The starting design was an 89-residue minibinder set against an endonuclease domain-containing protein from Bacteroidota. All structures and outcomes described here were predicted by computation, and none was tested experimentally.

Target sequence: MKKTMYYDAGPITFQRAKELRKQLTDAEVVLWNRLKQNLLGCKFRRQHPLAGYIADFYCHQHRLVIEVDGSIHNRPDRKEYDQNRDAELRSLQLTILRFTNDEVLHHTDQVIETILKYTKSPLQGARGL

Starting binder: SDVLKGMTPKERREYLTKYLTGAIKIYEEEAKEIIKEDRLDKDERKGAIADARYMKRRARKYMTVAPKLAKKLIRVLDLVIKLVRAQEQ

Folding the sequences together gives this model.
Amino acid sequence: MKKTMYYDAGPITFQRAKELRKQLTDAEVVLWNRLKQNLLGCKFRRQHPLAGYIADFYCHQHRLVIEVDGSIHNRPDRKEYDQNRDAELRSLQLTILRFTNDEVLHHTDQVIETILKYTKSPLQGARGL
Amino acid sequence: SDVLKGMTPKERREYLTKYLTGAIKIYEEEAKEIIKEDRLDKDERKGAIADARYMKRRARKYMTVAPKLAKKLIRVLDLVIKLVRAQEQ
């Protein structure tokens, strides 16, 4: 299970991810346009299945999950769900960055600068950082 | 946990049929995407091969209950591995 790309995501989770890719929010479109095609020096995928969850954006090279809060694709009405999800994803050694819709739409360069701190920093994978 | 726990043999076969059919569709689509679009990076290739190998082990566990679907899933997963490795050139 470790070091897999999908962390044992099942067919239902893949189907949900496929549906979500058809319905990106404005904030998700803005951020995707900055992440796609290796523009930050590593490859991101959108609406990526991870175990029983779906990441808004995922970079496998850095085990980096990016979440945009307030997205209808992330079930915004379930605060306890979000806390349990984050704990489970962190237990899989995944890093989670979370931004609001407003930050993505109106402070996009700052969001990208924050993401670059995690994609340009040397990964100390053997050290668990 | 074992999702099959507490199921009758008929319920188990029906669940596995749905699961294996869904998995086949997913990996057939993955194979098509590899052919048509994004090149996987080095880490993604390692992850995709690991996913496919894991799913092959699961498919083998179901060979006695759903042999045709398990065999088909294994063939699709072998195709995915071949396509991923072909991108390494």

In the binder's first helix, Y19 and I26 rested against target P11, I26 also met target F14, and E29 paired with target K18. Loop residues D38 and R39 held target K43. In the second helix, D43 lay against target H60 and Q61, E44 formed salt bridges with target K43 and R45, and A50, D51, Y54 and R58 lined the target's N-terminal stretch.

## Mutant 1

With I26→L, A31→V and D43→E, the binder was predicted to bind more tightly than the starting design. L26 kept the contacts with target P11 and F14, the larger V31 reached F14, and the longer E43 added a salt bridge to target K3. Binder G47 gained a backbone hydrogen bond with target M5, although E29 lost target K18. Added hydrophobic contact and charge pairing may both have helped. This mutant became the current lead.

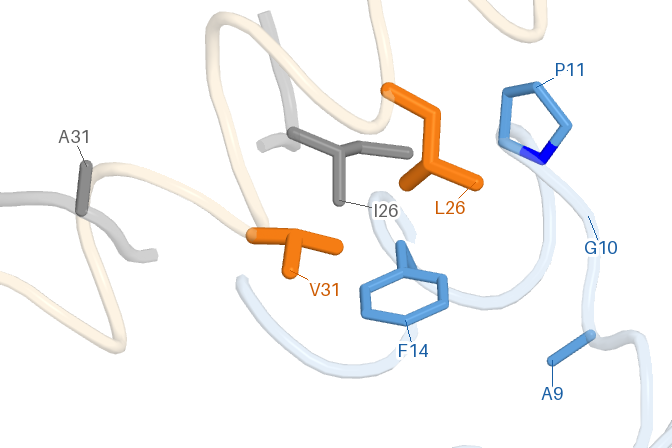
I26→L and A31→V near target P11 and F14, with old side chains gray, new ones orange and target residues blue. Dashes in these pictures mark polar contacts in a single prediction; the text counts only contacts that most of the models share.

## Mutant 2

Introduced into the current lead, G47→D produced a large predicted loss in binding. This second-helix glycine had bonded backbone to backbone with target M5, and the mutant could not be placed reliably. So close an approach probably left no room for aspartate.

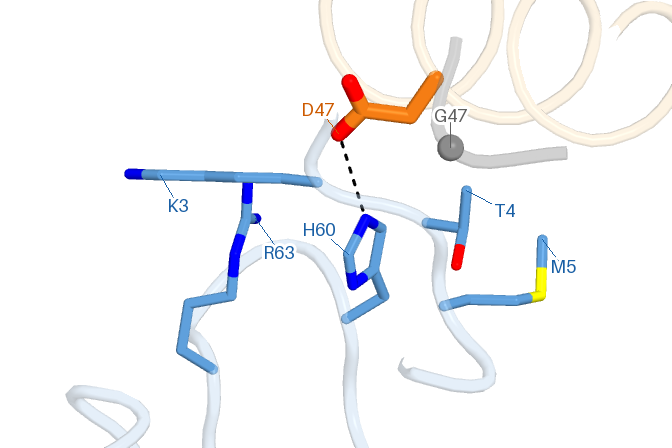
G47→D beside target T4, M5 and H60.

## Mutant 3

After D38→F, R39→H and Y54→W, the modelled hold on the target was much looser, with no dependable pose. Binder D38 had paired with target K43 and R45, R39 had made a backbone hydrogen bond to K43, and Y54 had grazed target D8. Phenylalanine cannot form salt bridges, a plausible but unisolated cause.

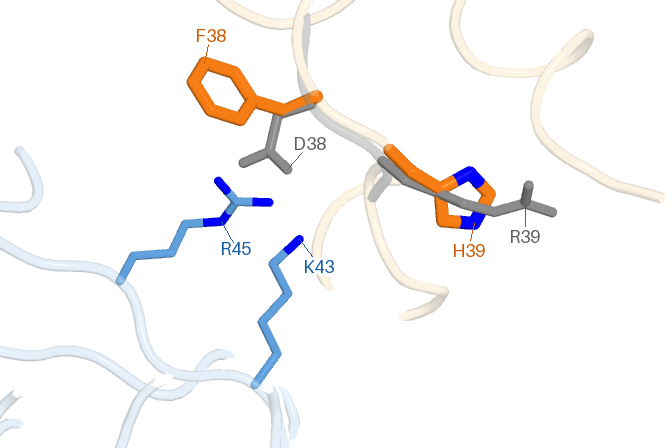
D38→F and R39→H, overlaid on the earlier pose, near target K43 and R45.

## Mutant 4

The I34→V mutant was predicted to bind more loosely. In the first helix, I34 had only brushed target Y6 and F14. The shorter valine made no lasting contact and the binder sat differently, suggesting that side-chain reach mattered here.

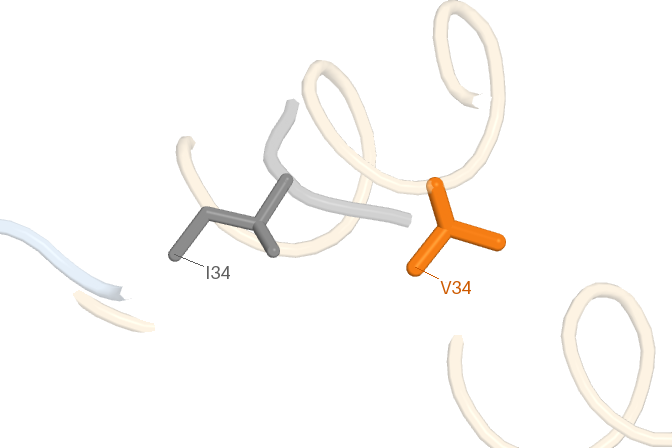
I34→V, with the old binder overlaid on the new pose and no target residue near enough to draw.

## Mutant 5

E44→K produced a large computed loss in binding and left the pose uncertain. Binder E44 had nestled against target M5, R45 and H60, forming a salt bridge with R45. Lysine probably turned that attraction into repulsion.

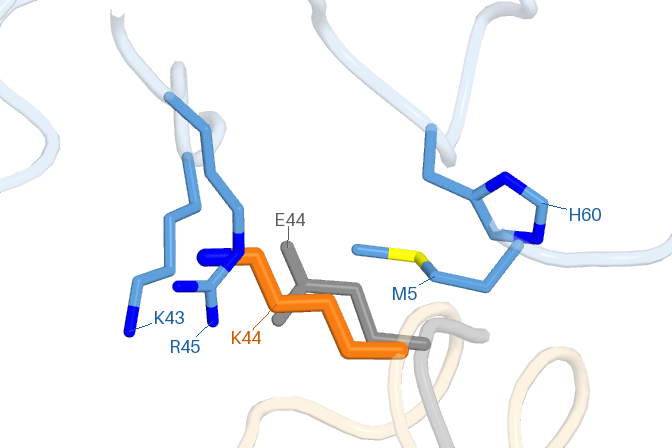
E44→K, overlaid on the earlier pose, among target M5, K43, R45 and H60.

## Mutant 6

After R39→K, L40→Q and A50→G, the binder was expected to hold on far more loosely. R39 had bonded to target K43, L40 had skimmed target R45, and A50 had touched target T4. No reliable pose emerged. Glycine removes a methyl contact and can weaken a helix, but the swaps' effects could not be separated.

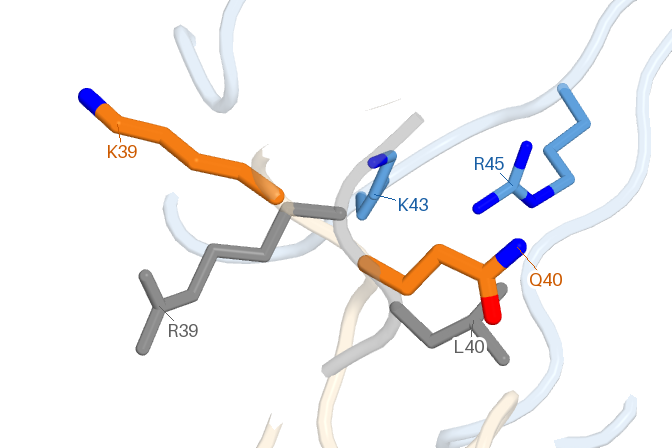
R39→K and L40→Q, overlaid on the earlier pose, near target K43 and R45.

## Mutant 7

The R39→P mutant was predicted to bind much more tightly. Proline kept the backbone hydrogen bond to target K43, and both it and binder D38 gained backbone hydrogen bonds to target R45. It may have stiffened the loop in a suitable shape while removing a positive charge from beside a basic patch. This mutant became the current lead.

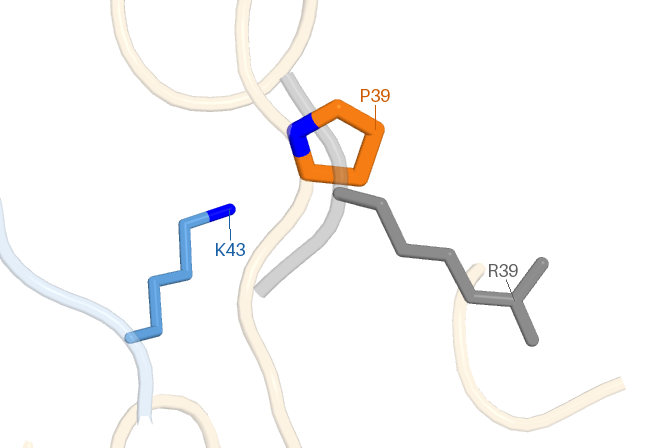
R39→P beside target K43.

## Mutant 8

Together, L26→G, D41→E and E44→D produced a large predicted loss in binding, with no trustworthy pose. L26 had covered target P11 and F14, loop residue D41 had lightly touched target K43 and Q61, and E44 had paired with target R45. Both acidic swaps preserved charge, so altered reach or the loss of leucine's hydrophobic surface may have been responsible.

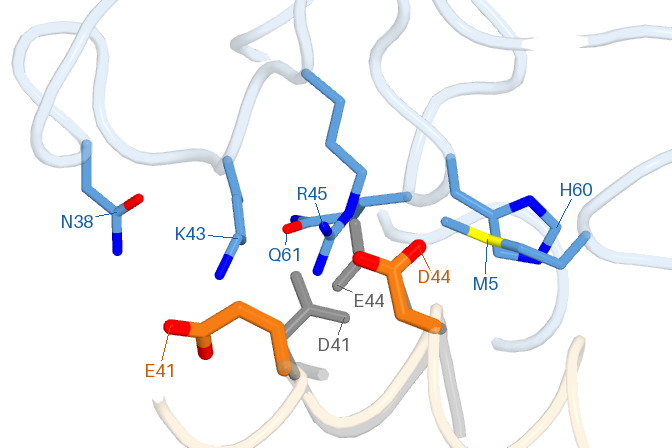
E44→D and D41→E, overlaid on the earlier pose, near target K43, R45, H60 and Q61.

## Mutant 9

After E30→D, L40→H and E43→R, the modelled grip was far looser and the placement unreliable. E30 had formed a salt bridge with target K18, L40 had grazed target R45, and E43 had met target H60 and Q61. Arginine brought positive charge to an already basic surface, though the other swaps could also have contributed.

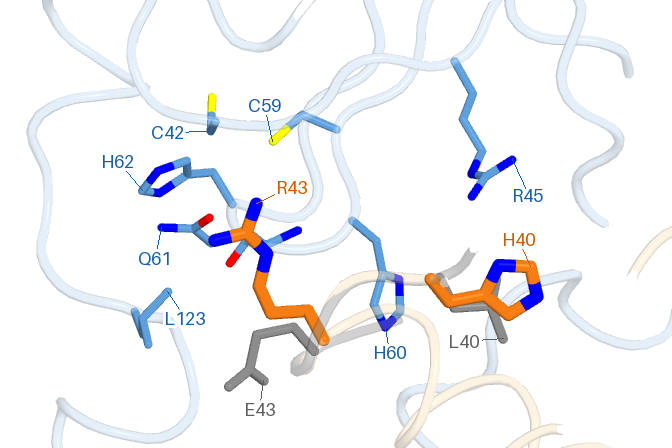
E43→R and L40→H, overlaid on the earlier pose, near target R45, H60 and Q61.

## Mutant 10

With I34→R, A48→I and D51→N, the binder was predicted to bind far more loosely. Position 34 left target F14 and made a backbone hydrogen bond to target R45, but its new charge sat close to target R21 and R45. I48 pressed more fully against target M5, while N51 lost aspartate's hydrogen bonds to the backbone of target M5 and Y6. Repulsion at R34 was a plausible, unproven cause.

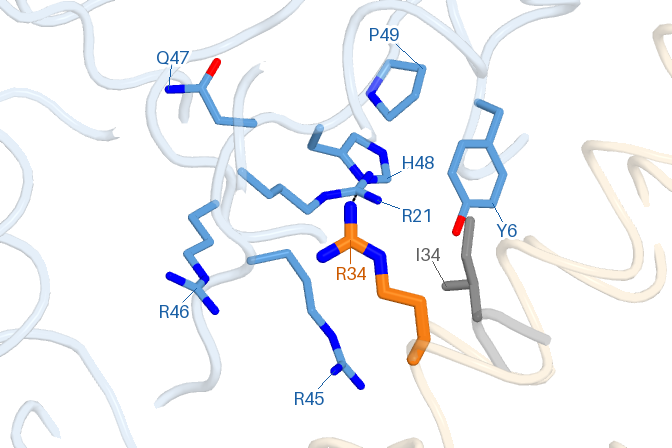
I34→R near target R21, R45 and R46.

## Mutant 11

Alone, L40→Q produced a large computed loss in binding, and no pose could be assigned with confidence. Leucine's marginal contact with target R45 did not explain this, although it may have supported the binder's own loop. The same swap could have contributed to the loss in mutant 6.

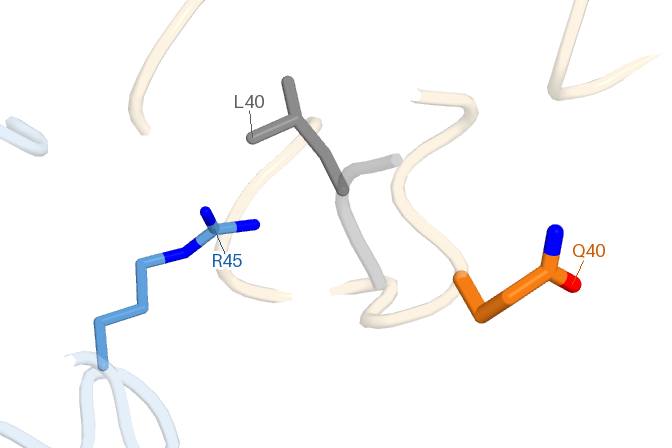
L40→Q, overlaid on the earlier pose, beside target R45.

## Mutant 12

After Y54→L, the binder was predicted to hold on about as tightly as the current lead. Tyrosine had leaned against target D8, whereas leucine made no persistent contact. That contact therefore appeared dispensable, but the swap was not kept.

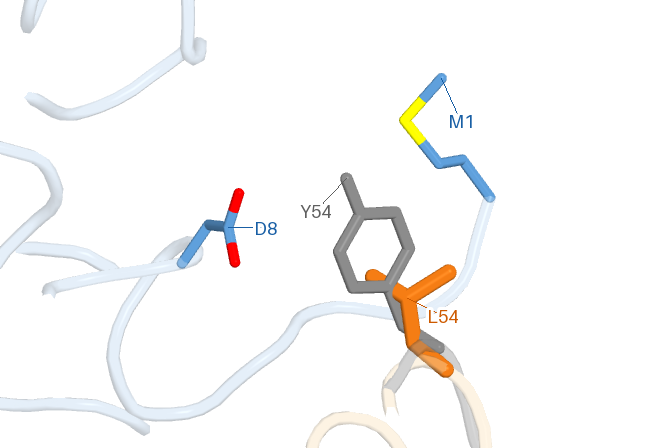
Y54→L near target M1 and D8.

## Mutant 13

The mutant carrying L26→I, L40→A and E44→A was predicted to bind far more loosely. In a changed pose, I26 met target F14 and R21 rather than P11 and F14, and neither alanine held a contact. Losing the salt bridge from E44 to target R45 may have mattered, as may losing L40.

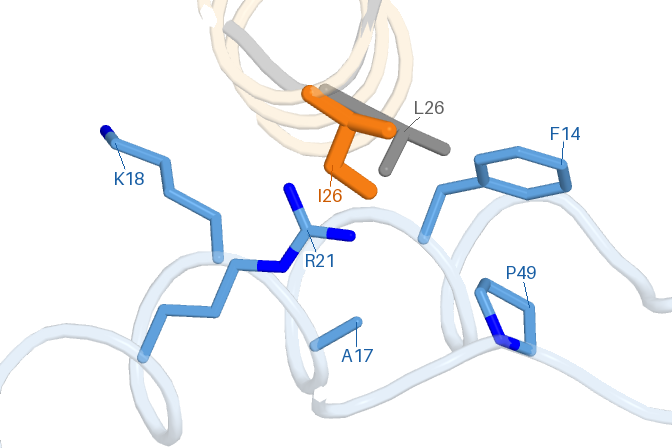
L26→I, with the old binder overlaid on the new pose, near target F14, K18 and R21.

## Mutant 14

Introduced together, A23→Q, I34→L and D51→A produced a predicted gain in binding. In the first helix, Q23 reached where alanine had not, touching target P11 and hydrogen bonding to target D8 and the backbone of target A9. L34 moved from target F14 to R45, making a backbone hydrogen bond there. A51 kept target T4 but gave up M5 and Y6.

Binder Y27 settled against target Y6 and F14, while V31 lost F14. Mutant 10 had shown similar shifts, so the advantage may have come from Q23 or from meeting R45 with an uncharged side chain. This mutant became the current lead.

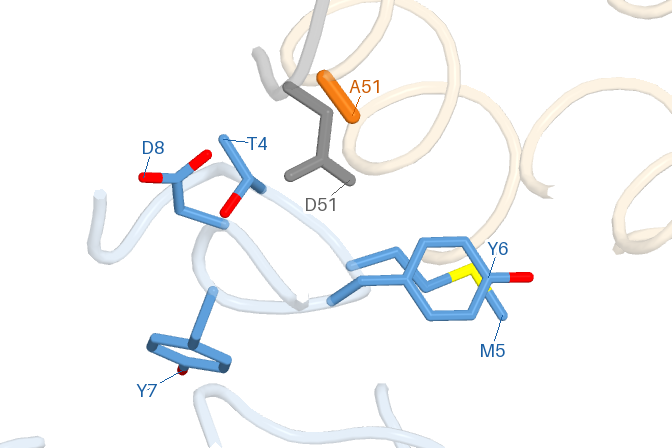
D51→A beside target T4, M5 and Y6.

## Mutant 15

After L26→I, P39→Q and Y54→P, the modelled hold was much looser. I26 still touched target P11 and F14, and Q39 kept the backbone hydrogen bond to target K43. However, P54 lost target D8, and binder A51 lost target T4. Since leucine had been tolerated at 54, proline may have distorted the second helix, while glutamine may have relaxed the loop.

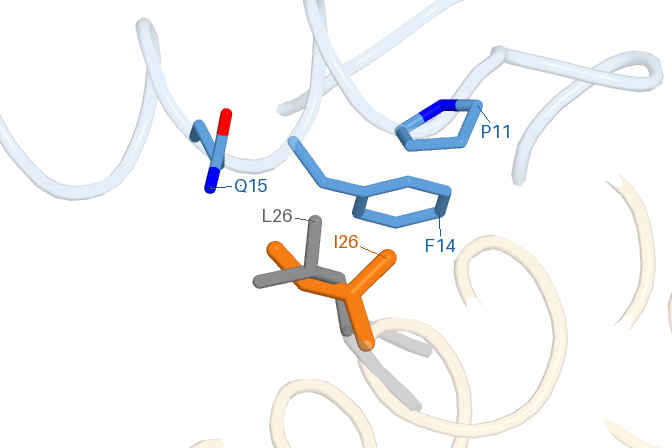
L26→I near target P11, F14 and Q15.

## Mutant 16

With Q23→Y, E43→N and E44→V, the binder was predicted to bind far more loosely and had no reliable pose. Q23 had hydrogen bonded to target D8 and A9, while E43 and E44 had paired with target R63 and R45, respectively. Removing both charges and changing the hydrogen-bonding side chain could each have contributed.

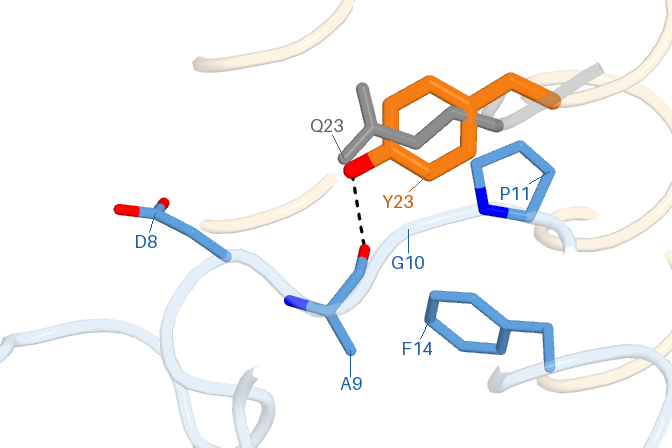
Q23→Y near target D8, A9 and P11.

## What the predictions favored

Mutant 14 was the best design overall, carrying A23→Q, I26→L, A31→V, I34→L, R39→P, D43→E and D51→A. Its interface was modelled with confidence, and it was predicted to bind far more tightly than the starting design.

Final binder: SDVLKGMTPKERREYLTKYLTGQIKLYEEEVKELIKEDPLDKEERKGAIAAARYMKRRARKYMTVAPKLAKKLIRVLDLVIKLVRAQEQ

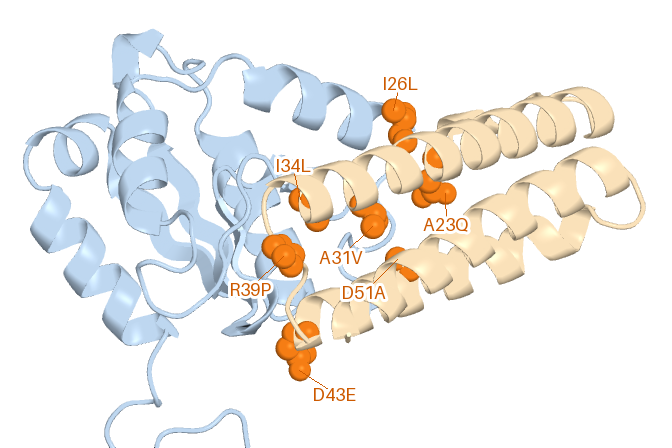
The final complex, with the target pale blue, the binder pale orange and side chains that differ from the start as orange spheres.

The predictions favored acidic side chains facing the target's basic residues, most clearly E44 opposite target R45. Binder E29, E30, E37, D38 and E43 paired with target K18, R21, R46, K43 and R63, respectively. Binder Y19, L26 and Y27 supplied hydrophobic cover across target P11, F14 and Y6, with polar Q23 reaching target D8 and A9. Single swaps supported proline at binder position 39, leucine at 40 and glycine at 47, whereas 54 tolerated leucine.

The predictions disfavored added positive charge near target R45, a shorter side chain at binder position 34, glutamine at 40 and aspartate at the close backbone contact of 47. Proline suited the loop but appeared, less certainly, to be a poor choice within the second helix.